Nanobody variants against Lipoprotein

Target, Lipoprotein: MGKSNHYIYSIIFLILLVLTGCGKKYTITPDLLPTAHVNQEYRQLIQISGGQVVDKNAELTTDIPEDLGITVKPENDLSRYNIIEIKGKPKYEGTYSISIYADFFGGGNNEIKKTYTLKVEK

Starting nanobody, numbered sequentially along the chain: QLQLVESGGGLVQAGGSLRLSCTASGSAKSMGWFRQGPGKEREFVAYIRWRAGRTYYADSVKGRFTISRDNAKNTLYLQMNSLKSEDTAVYYCAAVRLPGSNFSVWGKGTRVTVSS

The two are predicted to dock like this:
Amino acid sequence: MGKSNHYIYSIIFLILLVLTGCGKKYTITPDLLPTAHVNQEYRQLIQISGGQVVDKNAELTTDIPEDLGITVKPENDLSRYNIIEIKGKPKYEGTYSISIYADFFGGGNNEIKKTYTLKVEK
Amino acid sequence: QLQLVESGGGLVQAGGSLRLSCTASGSAKSMGWFRQGPGKEREFVAYIRWRAGRTYYADSVKGRFTISRDNAKNTLYLQMNSLKSEDTAVYYCAAVRLPGSNFSVWGKGTRVTVSS
Repeated sequence: MGKSNHYIYSIIFLILLVLTGCGKKYTITPDLLPTAHVNQEYRQLIQISGGQVVDKNAELTTDIPEDLGITVKPENDLSRYNIIEIKGKPKYEGTYSISIYADFFGGGNNEIKKTYTLKVEK
Repeated sequence: QLQLVESGGGLVQAGGSLRLSCTASGSAKSMGWFRQGPGKEREFVAYIRWRAGRTYYADSVKGRFTISRDNAKNTLYLQMNSLKSEDTAVYYCAAVRLPGSNFSVWGKGTRVTVSS
């Protein structure tokens, strides 16, 4: 039920990114992080689109405590800082910040600078 | 090994100004300020990316607070202007170690009290 269509949706997604390039060239999604809940598995991807992030200039900074159970890091070695994964099972409530800076190969002075709030509720 | 020592807290009237300092004993990737008011969760105030100089502020302090650094003295500053009673808190200096992404080194804090 949807499992066999992953490759088709990936291709469609790539085509849509090209077609929707009008306006801002470099974008970051989502606008807001969904709320996490104590003792429930959480996974969210932050996607930076429009160009290749210069990994050595990228900044990822957070006040999430190391014992909370949530990690923030590049999803894999292929996408590097173009896809950032927030993942884990938080142990307690709180409100946290995740700050991202990126610039781009061939992007001149264009940059993405975004601070997210991650809220963890009961 | 990395240690952070805050100073500059005190009592100040609403509308006044105060400058906090934080001296680091070693290198940090980023340094910043957090605060905890009475009965509240600790909250982010501001941080600076040490080498790059890029700054980040909580919405509640934008336009009133300025974070800065002195590389030669290995010292972080928070200039707090137009202080309000809701700024009353213990202010903590914090640092992100090299390598890392998390604020994991914390000072003991300095108390700021804003009276009307």

All structures and changes in binding described here are computed predictions, not measurements.

1. The first candidate combines R51S and R54S. Binder R51 has no steady partner, while R54 forms a salt bridge with target E59 and lies against target Y101 and K113. The pair underperforms the start in silico. No reliable pose emerges, and the lost R54 contacts are the likelier cause, though this candidate cannot separate the substitutions.

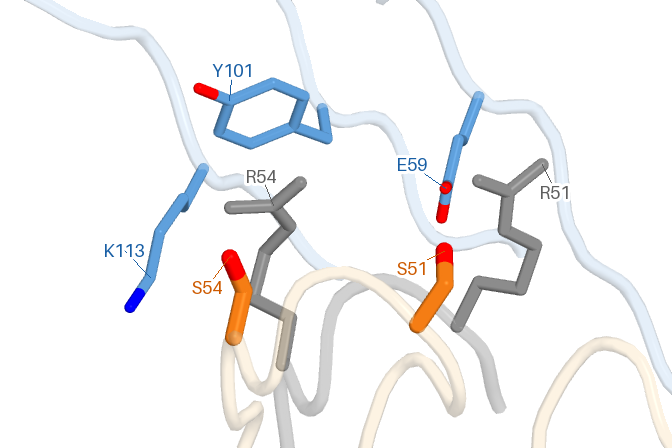
R54S and R51S near target E59, Y101 and K113, with old side chains gray, new ones orange and target residues blue. Dashes in these pictures mark polar contacts in a single prediction; the text follows the consensus of the predictions, so the two can differ.

2. Y47M replaces a tyrosine resting on target T61 and S99, and N102D replaces an asparagine that touches target T62 and hydrogen-bonds to the I64 backbone. Together they are predicted to weaken binding greatly. The complex is uncertain. Aspartate lacks the amide's hydrogen-bond donor and brings negative charge near target D63 and E66, but either substitution could be responsible.

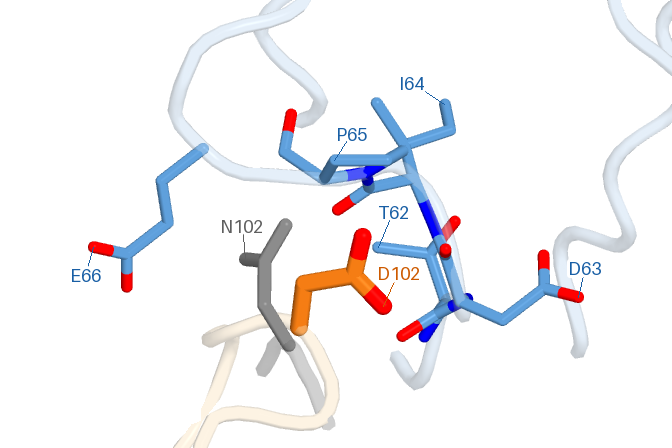
N102D laid onto the earlier design's pose, beside target T62, D63, I64 and E66.

3. F103R changes a residue that contacts target T61 and D63 and shares a backbone hydrogen bond with T62. The predicted effect is strongly negative. With no dependable pose, one can only infer that a neutral ring fits here better than a flexible cation, despite the acid nearby.

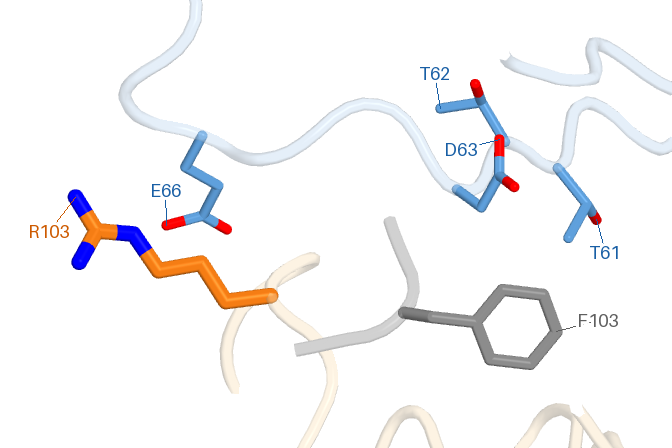
F103R laid onto the earlier design's pose, with target T61, T62, D63 and E66.

4. R54S now comes alone, at the arginine that reaches target E59, Y101 and K113. It underperforms in silico. The binder is not placed convincingly even with its R51 intact, which suggests that the charge or reach of R54 matters in itself.

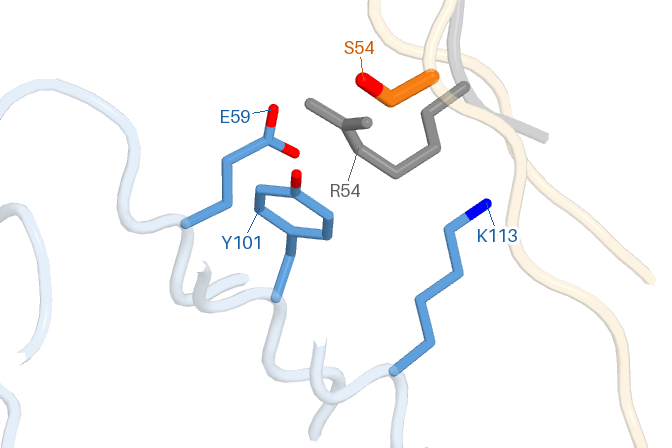
R54S with target E59, Y101 and K113.

5. N102Y puts an aromatic ring in place of the amide bonded to the backbone of target I64. It is predicted to be severely damaging. No clear pose results; tyrosine is probably too large to take over a close approach to the target's main chain.

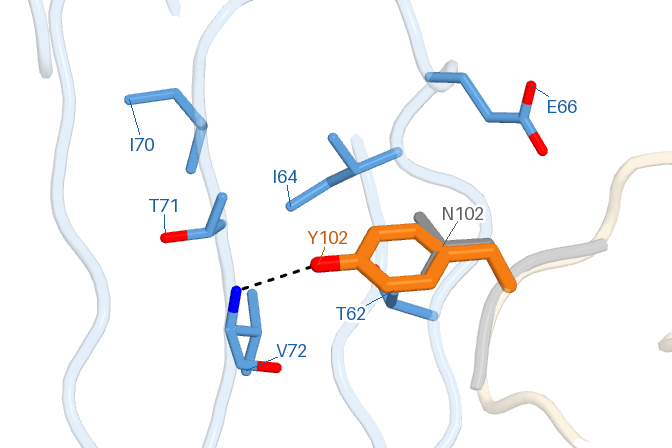
N102Y among target T62, I64, E66, I70 and V72.

6. Binder Y56 hydrogen-bonds to target E59 and leans on S99 and K113, and this candidate carries Y56S. The substitution is predicted to weaken binding, so the start remains the running best. The new arrangement is uncertain, but serine's hydroxyl presumably falls short of E59, and the ring's packing surface is gone.

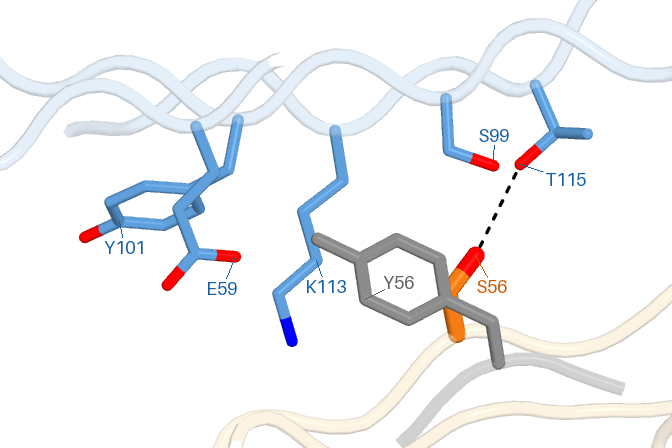
Y56S with target E59, S99, Y101 and K113.

7. A52N and S101F come together. Binder A52 only grazes target E59, while S101 hydrogen-bonds to the backbones of target L60 and T62. The candidate outperforms the start in silico and becomes the running best, with both substitutions carried forward. N52 hydrogen-bonds to E59, and F101 keeps the T62 backbone bond while trading the L60 bond for packing against target L60, K73, P74 and Y81. Binder Y56 loses touch with target S99. The gain could come from the new polar bond, the added buried surface or both.

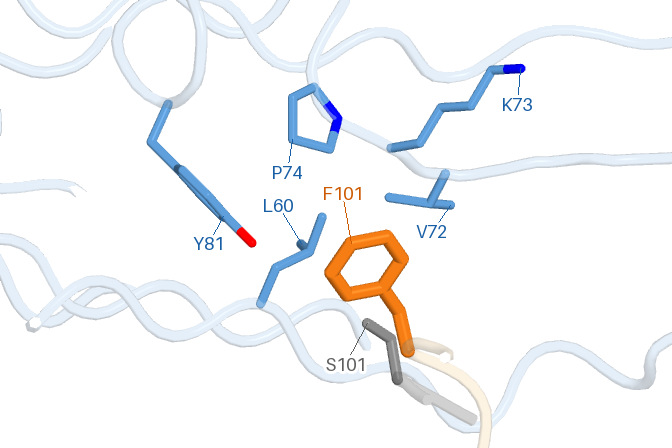
S101F with target L60, V72, K73, P74 and Y81.

8. R49S shortens an arginine that lies against target E59 and forms a salt bridge with it. Relative to the running best, the predicted effect is sharply negative. There is no trustworthy pose, plausibly because serine supplies neither the charge nor the bulk.

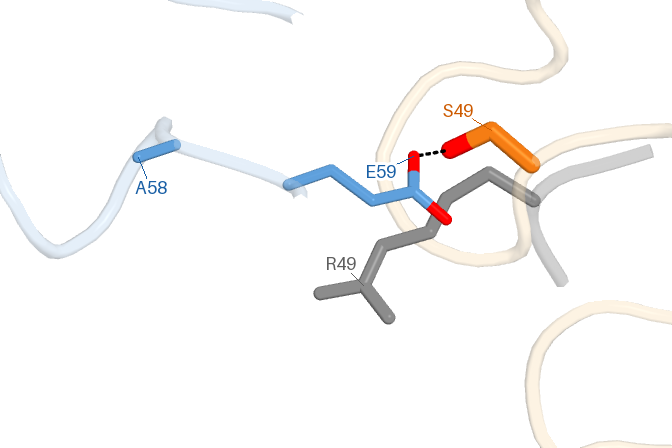
R49S beside target A58 and E59.

9. S104Q lengthens a residue that just brushes target E66. The candidate underperforms in silico. Yet glutamine packs against E66 and hydrogen-bonds to it, and binder R54 gains packing with target E59. These contacts do not explain the result.

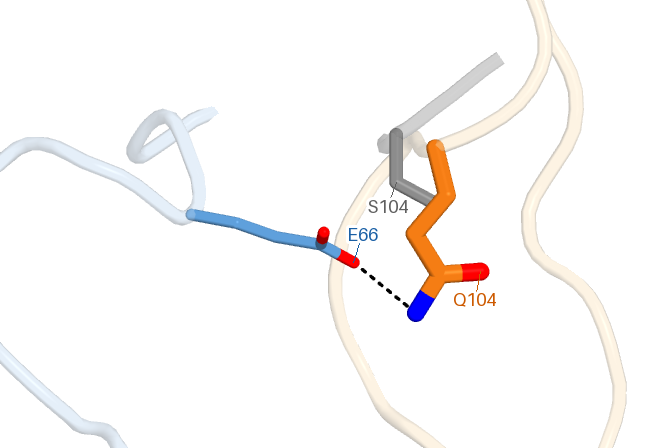
S104Q beside target E66.

10. Y56K replaces the tyrosine contacting target E59 and K113, while F101L replaces the ring against target L60, K73, P74 and Y81. The combination is predicted to be very damaging. The model settles on no convincing complex. Losing Y56 was already unfavorable, and lysine might be repelled by K113, but leucine's share is unknown.

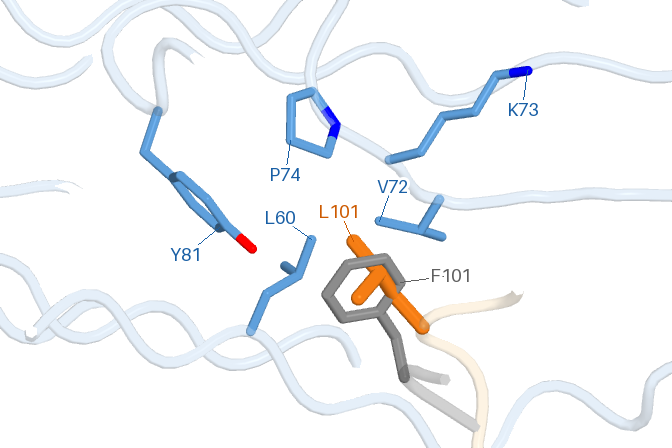
F101L with target L60, V72, K73, P74 and Y81.

11. R49Y alters a salt-bridge partner of target E59, and F103H alters the ring over target T61 and D63. This pair is predicted to weaken binding substantially. Its pose is unresolved. Histidine may be too polar for the phenylalanine site, although the tyrosine could also contribute.

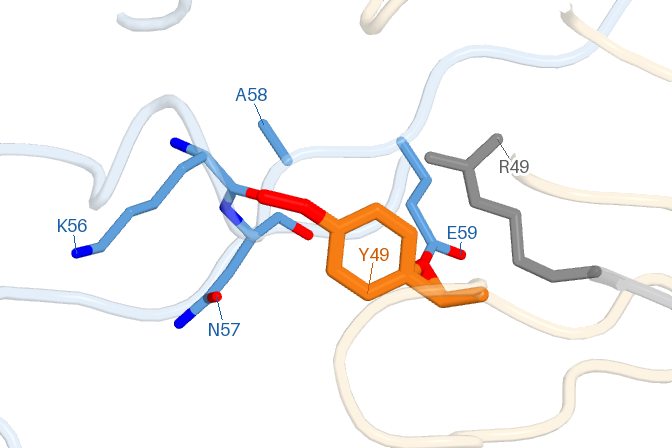
R49Y near target K56, N57, A58 and E59.

12. R49F changes that same partner of target E59, and F101Y adds a hydroxyl to the ring facing target L60, K73, P74 and Y81. The pair is predicted to be tolerated, with about the same result, and the running best stays as it is. F49 still packs against E59, while binder Y101 keeps the ring's contacts and adds a hydrogen bond to Y81. Bulk at position 49 may be enough without charge, or the new bond may offset the lost salt bridge.

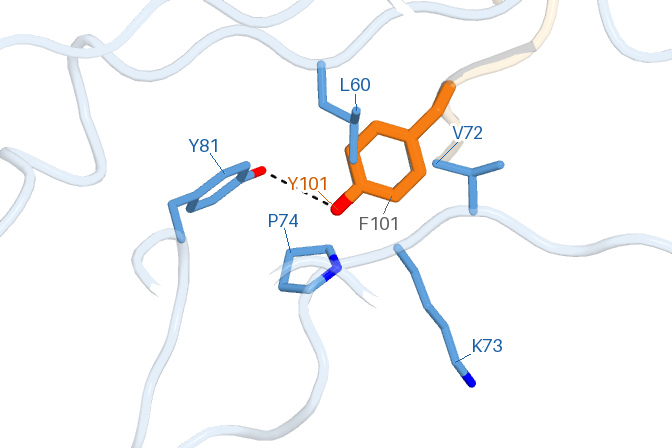
F101Y with target L60, V72, K73, P74 and Y81.

13. F103K places lysine where phenylalanine covers target T61 and D63 and pairs with the T62 backbone. It underperforms by a wide margin in silico. As with arginine, no credible pose is found, again suggesting that positive charge cannot replace the ring's packing.

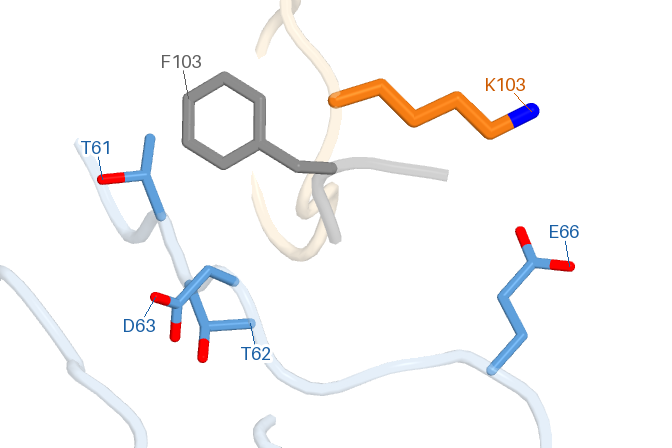
F103K with target T61, T62, D63 and E66.

14. R54W and R97N replace two binder arginines: R54 pairs with target E59 and touches target Y101, while R97 hardly reaches target E66. The predicted effect is negative and large. The binding geometry is uncertain. Tryptophan cannot keep the salt bridge, and shedding two positive charges near acidic residues may add to the cost, but neither substitution is isolated.

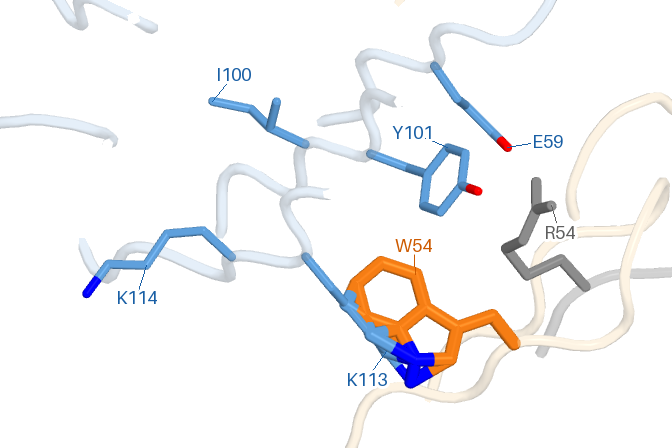
R54W near target E59, Y101, K113 and K114.

15. N52D turns the amide that hydrogen-bonds to target E59 into a carboxylate. It is predicted to be highly damaging. No firm pose is available, but since size hardly changes, the likely cause is a hydrogen-bond donor becoming a charge that repels E59.

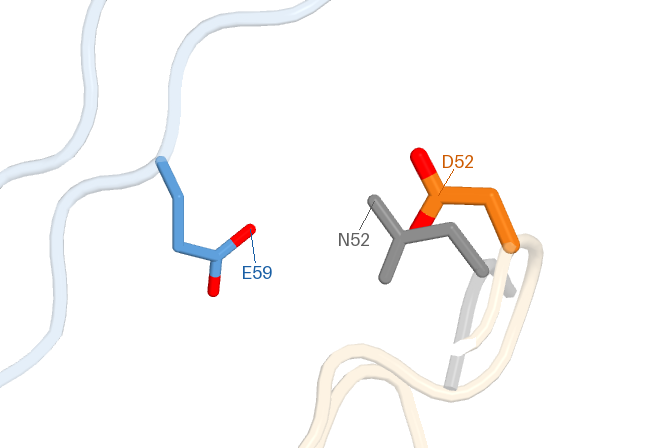
N52D beside target E59.

16. N102K replaces the asparagine that, in the running best, touches target T62 and E66 and bonds to the I64 backbone. It is predicted to weaken binding. Lysine retains only the T62 contact. Binder F101 gains target T62 but loses K73 and P74, and binder F44 picks up target S97 and T115. These additions apparently do not make up for the lost hydrogen bond and packing.

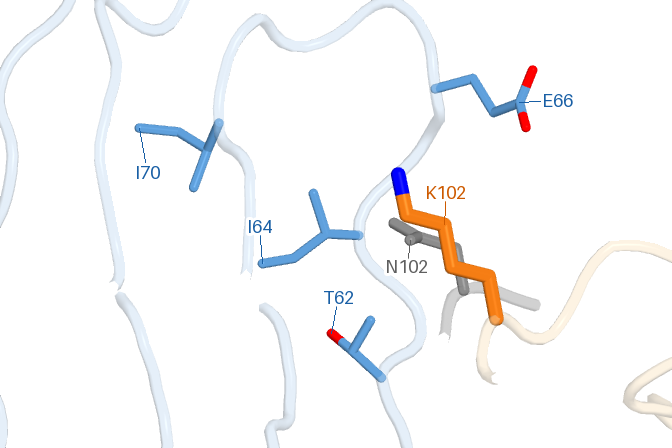
N102K with target T62, I64, E66 and I70.

17. F101I puts a branched aliphatic side chain in place of the ring spanning target L60, K73, P74 and Y81. It is predicted to strengthen binding greatly and joins the running best. Isoleucine keeps the backbone bond with target T62 and nestles against L60, T62 and V72. Binder F44, R54 and Y56 gain contact with target S97, K113 and S99 respectively, while binder N102 loses its packing against T62. A compact, beta-branched residue probably suits this strand pairing and lets the rest of the interface seat more closely.

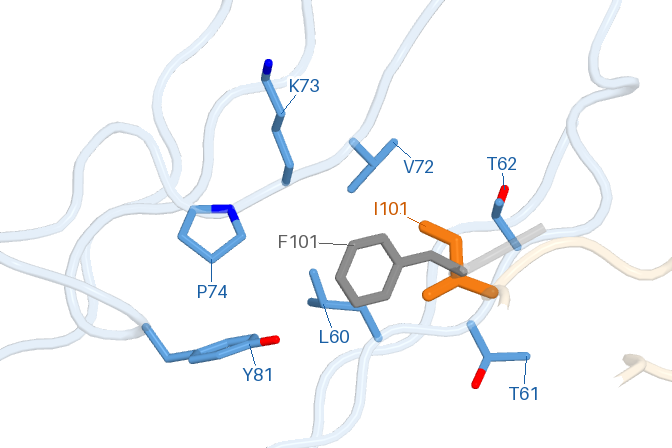
F101I with target L60, T62, V72, K73, P74 and Y81.

18. Y47E replaces a tyrosine that now hydrogen-bonds to target T61 and rests against T61 and S99. The substitution is predicted to be advantageous and is kept. Glutamate preserves both interactions with T61 but leaves S99. Binder R54 gains packing with target E59, and binder F103 loses it with T61. A slimmer polar partner may suit the threonine, though the contacts do not clearly account for the gain.

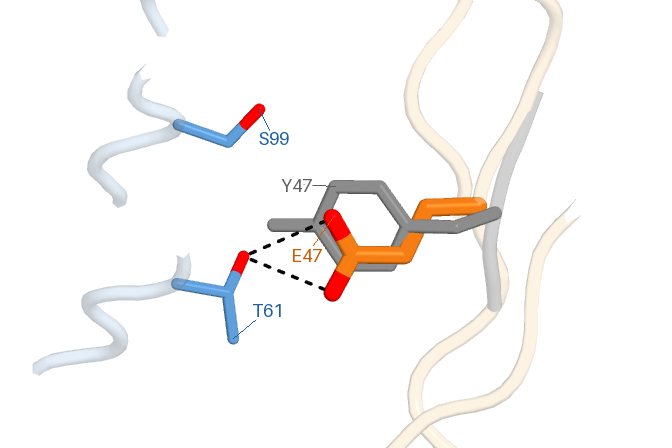
Y47E with target T61 and S99.

The best design overall carries Y47E, A52N and S101I, and it far outperforms the start in silico, with a confidently modelled interface. Its sequence is: QLQLVESGGGLVQAGGSLRLSCTASGSAKSMGWFRQGPGKEREFVAEIRWRNGRTYYADSVKGRFTISRDNAKNTLYLQMNSLKSEDTAVYYCAAVRLPGINFSVWGKGTRVTVSS

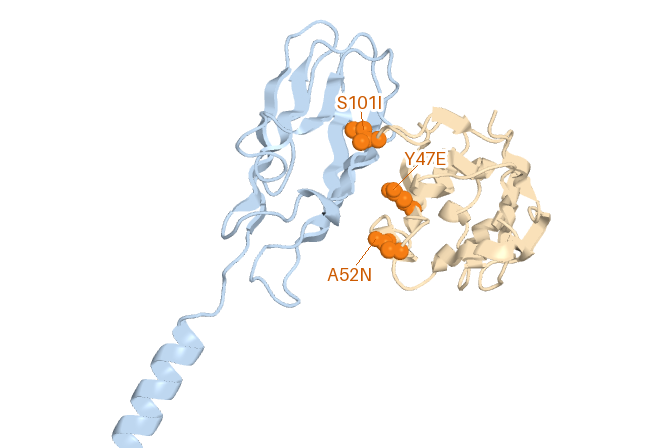
The final complex, with the target pale blue, the binder pale orange and side chains that differ from the start as orange spheres.

The predictions favor a binder that pairs its backbone with target T62 through positions 101 and 103. Isoleucine does best of the residues tried at 101, fitting against target L60, T62 and V72. Position 102 favors asparagine, bonded to the target I64 backbone, over tyrosine or lysine. Position 103 favors phenylalanine, and both arginine and lysine fare very poorly despite the neighboring target D63.

The other focus is target E59, surrounded by binder R49, N52, R54 and Y56. The modelled preference is for hydrogen-bond donors and positive charge with enough reach, with R54 and Y56 also lying against target K113. Phenylalanine is tolerated at 49, at least alongside tyrosine at 101. Glutamate is favored at 47, against target T61, while binder E41 and F44 extend the interface to target G94, T95, S97 and T115.

The predictions argue against trimming binder positions 49, 54 or 56 to serine, placing an acid at 52, or extending 104 to glutamine, where an extra hydrogen bond comes with weaker predicted binding.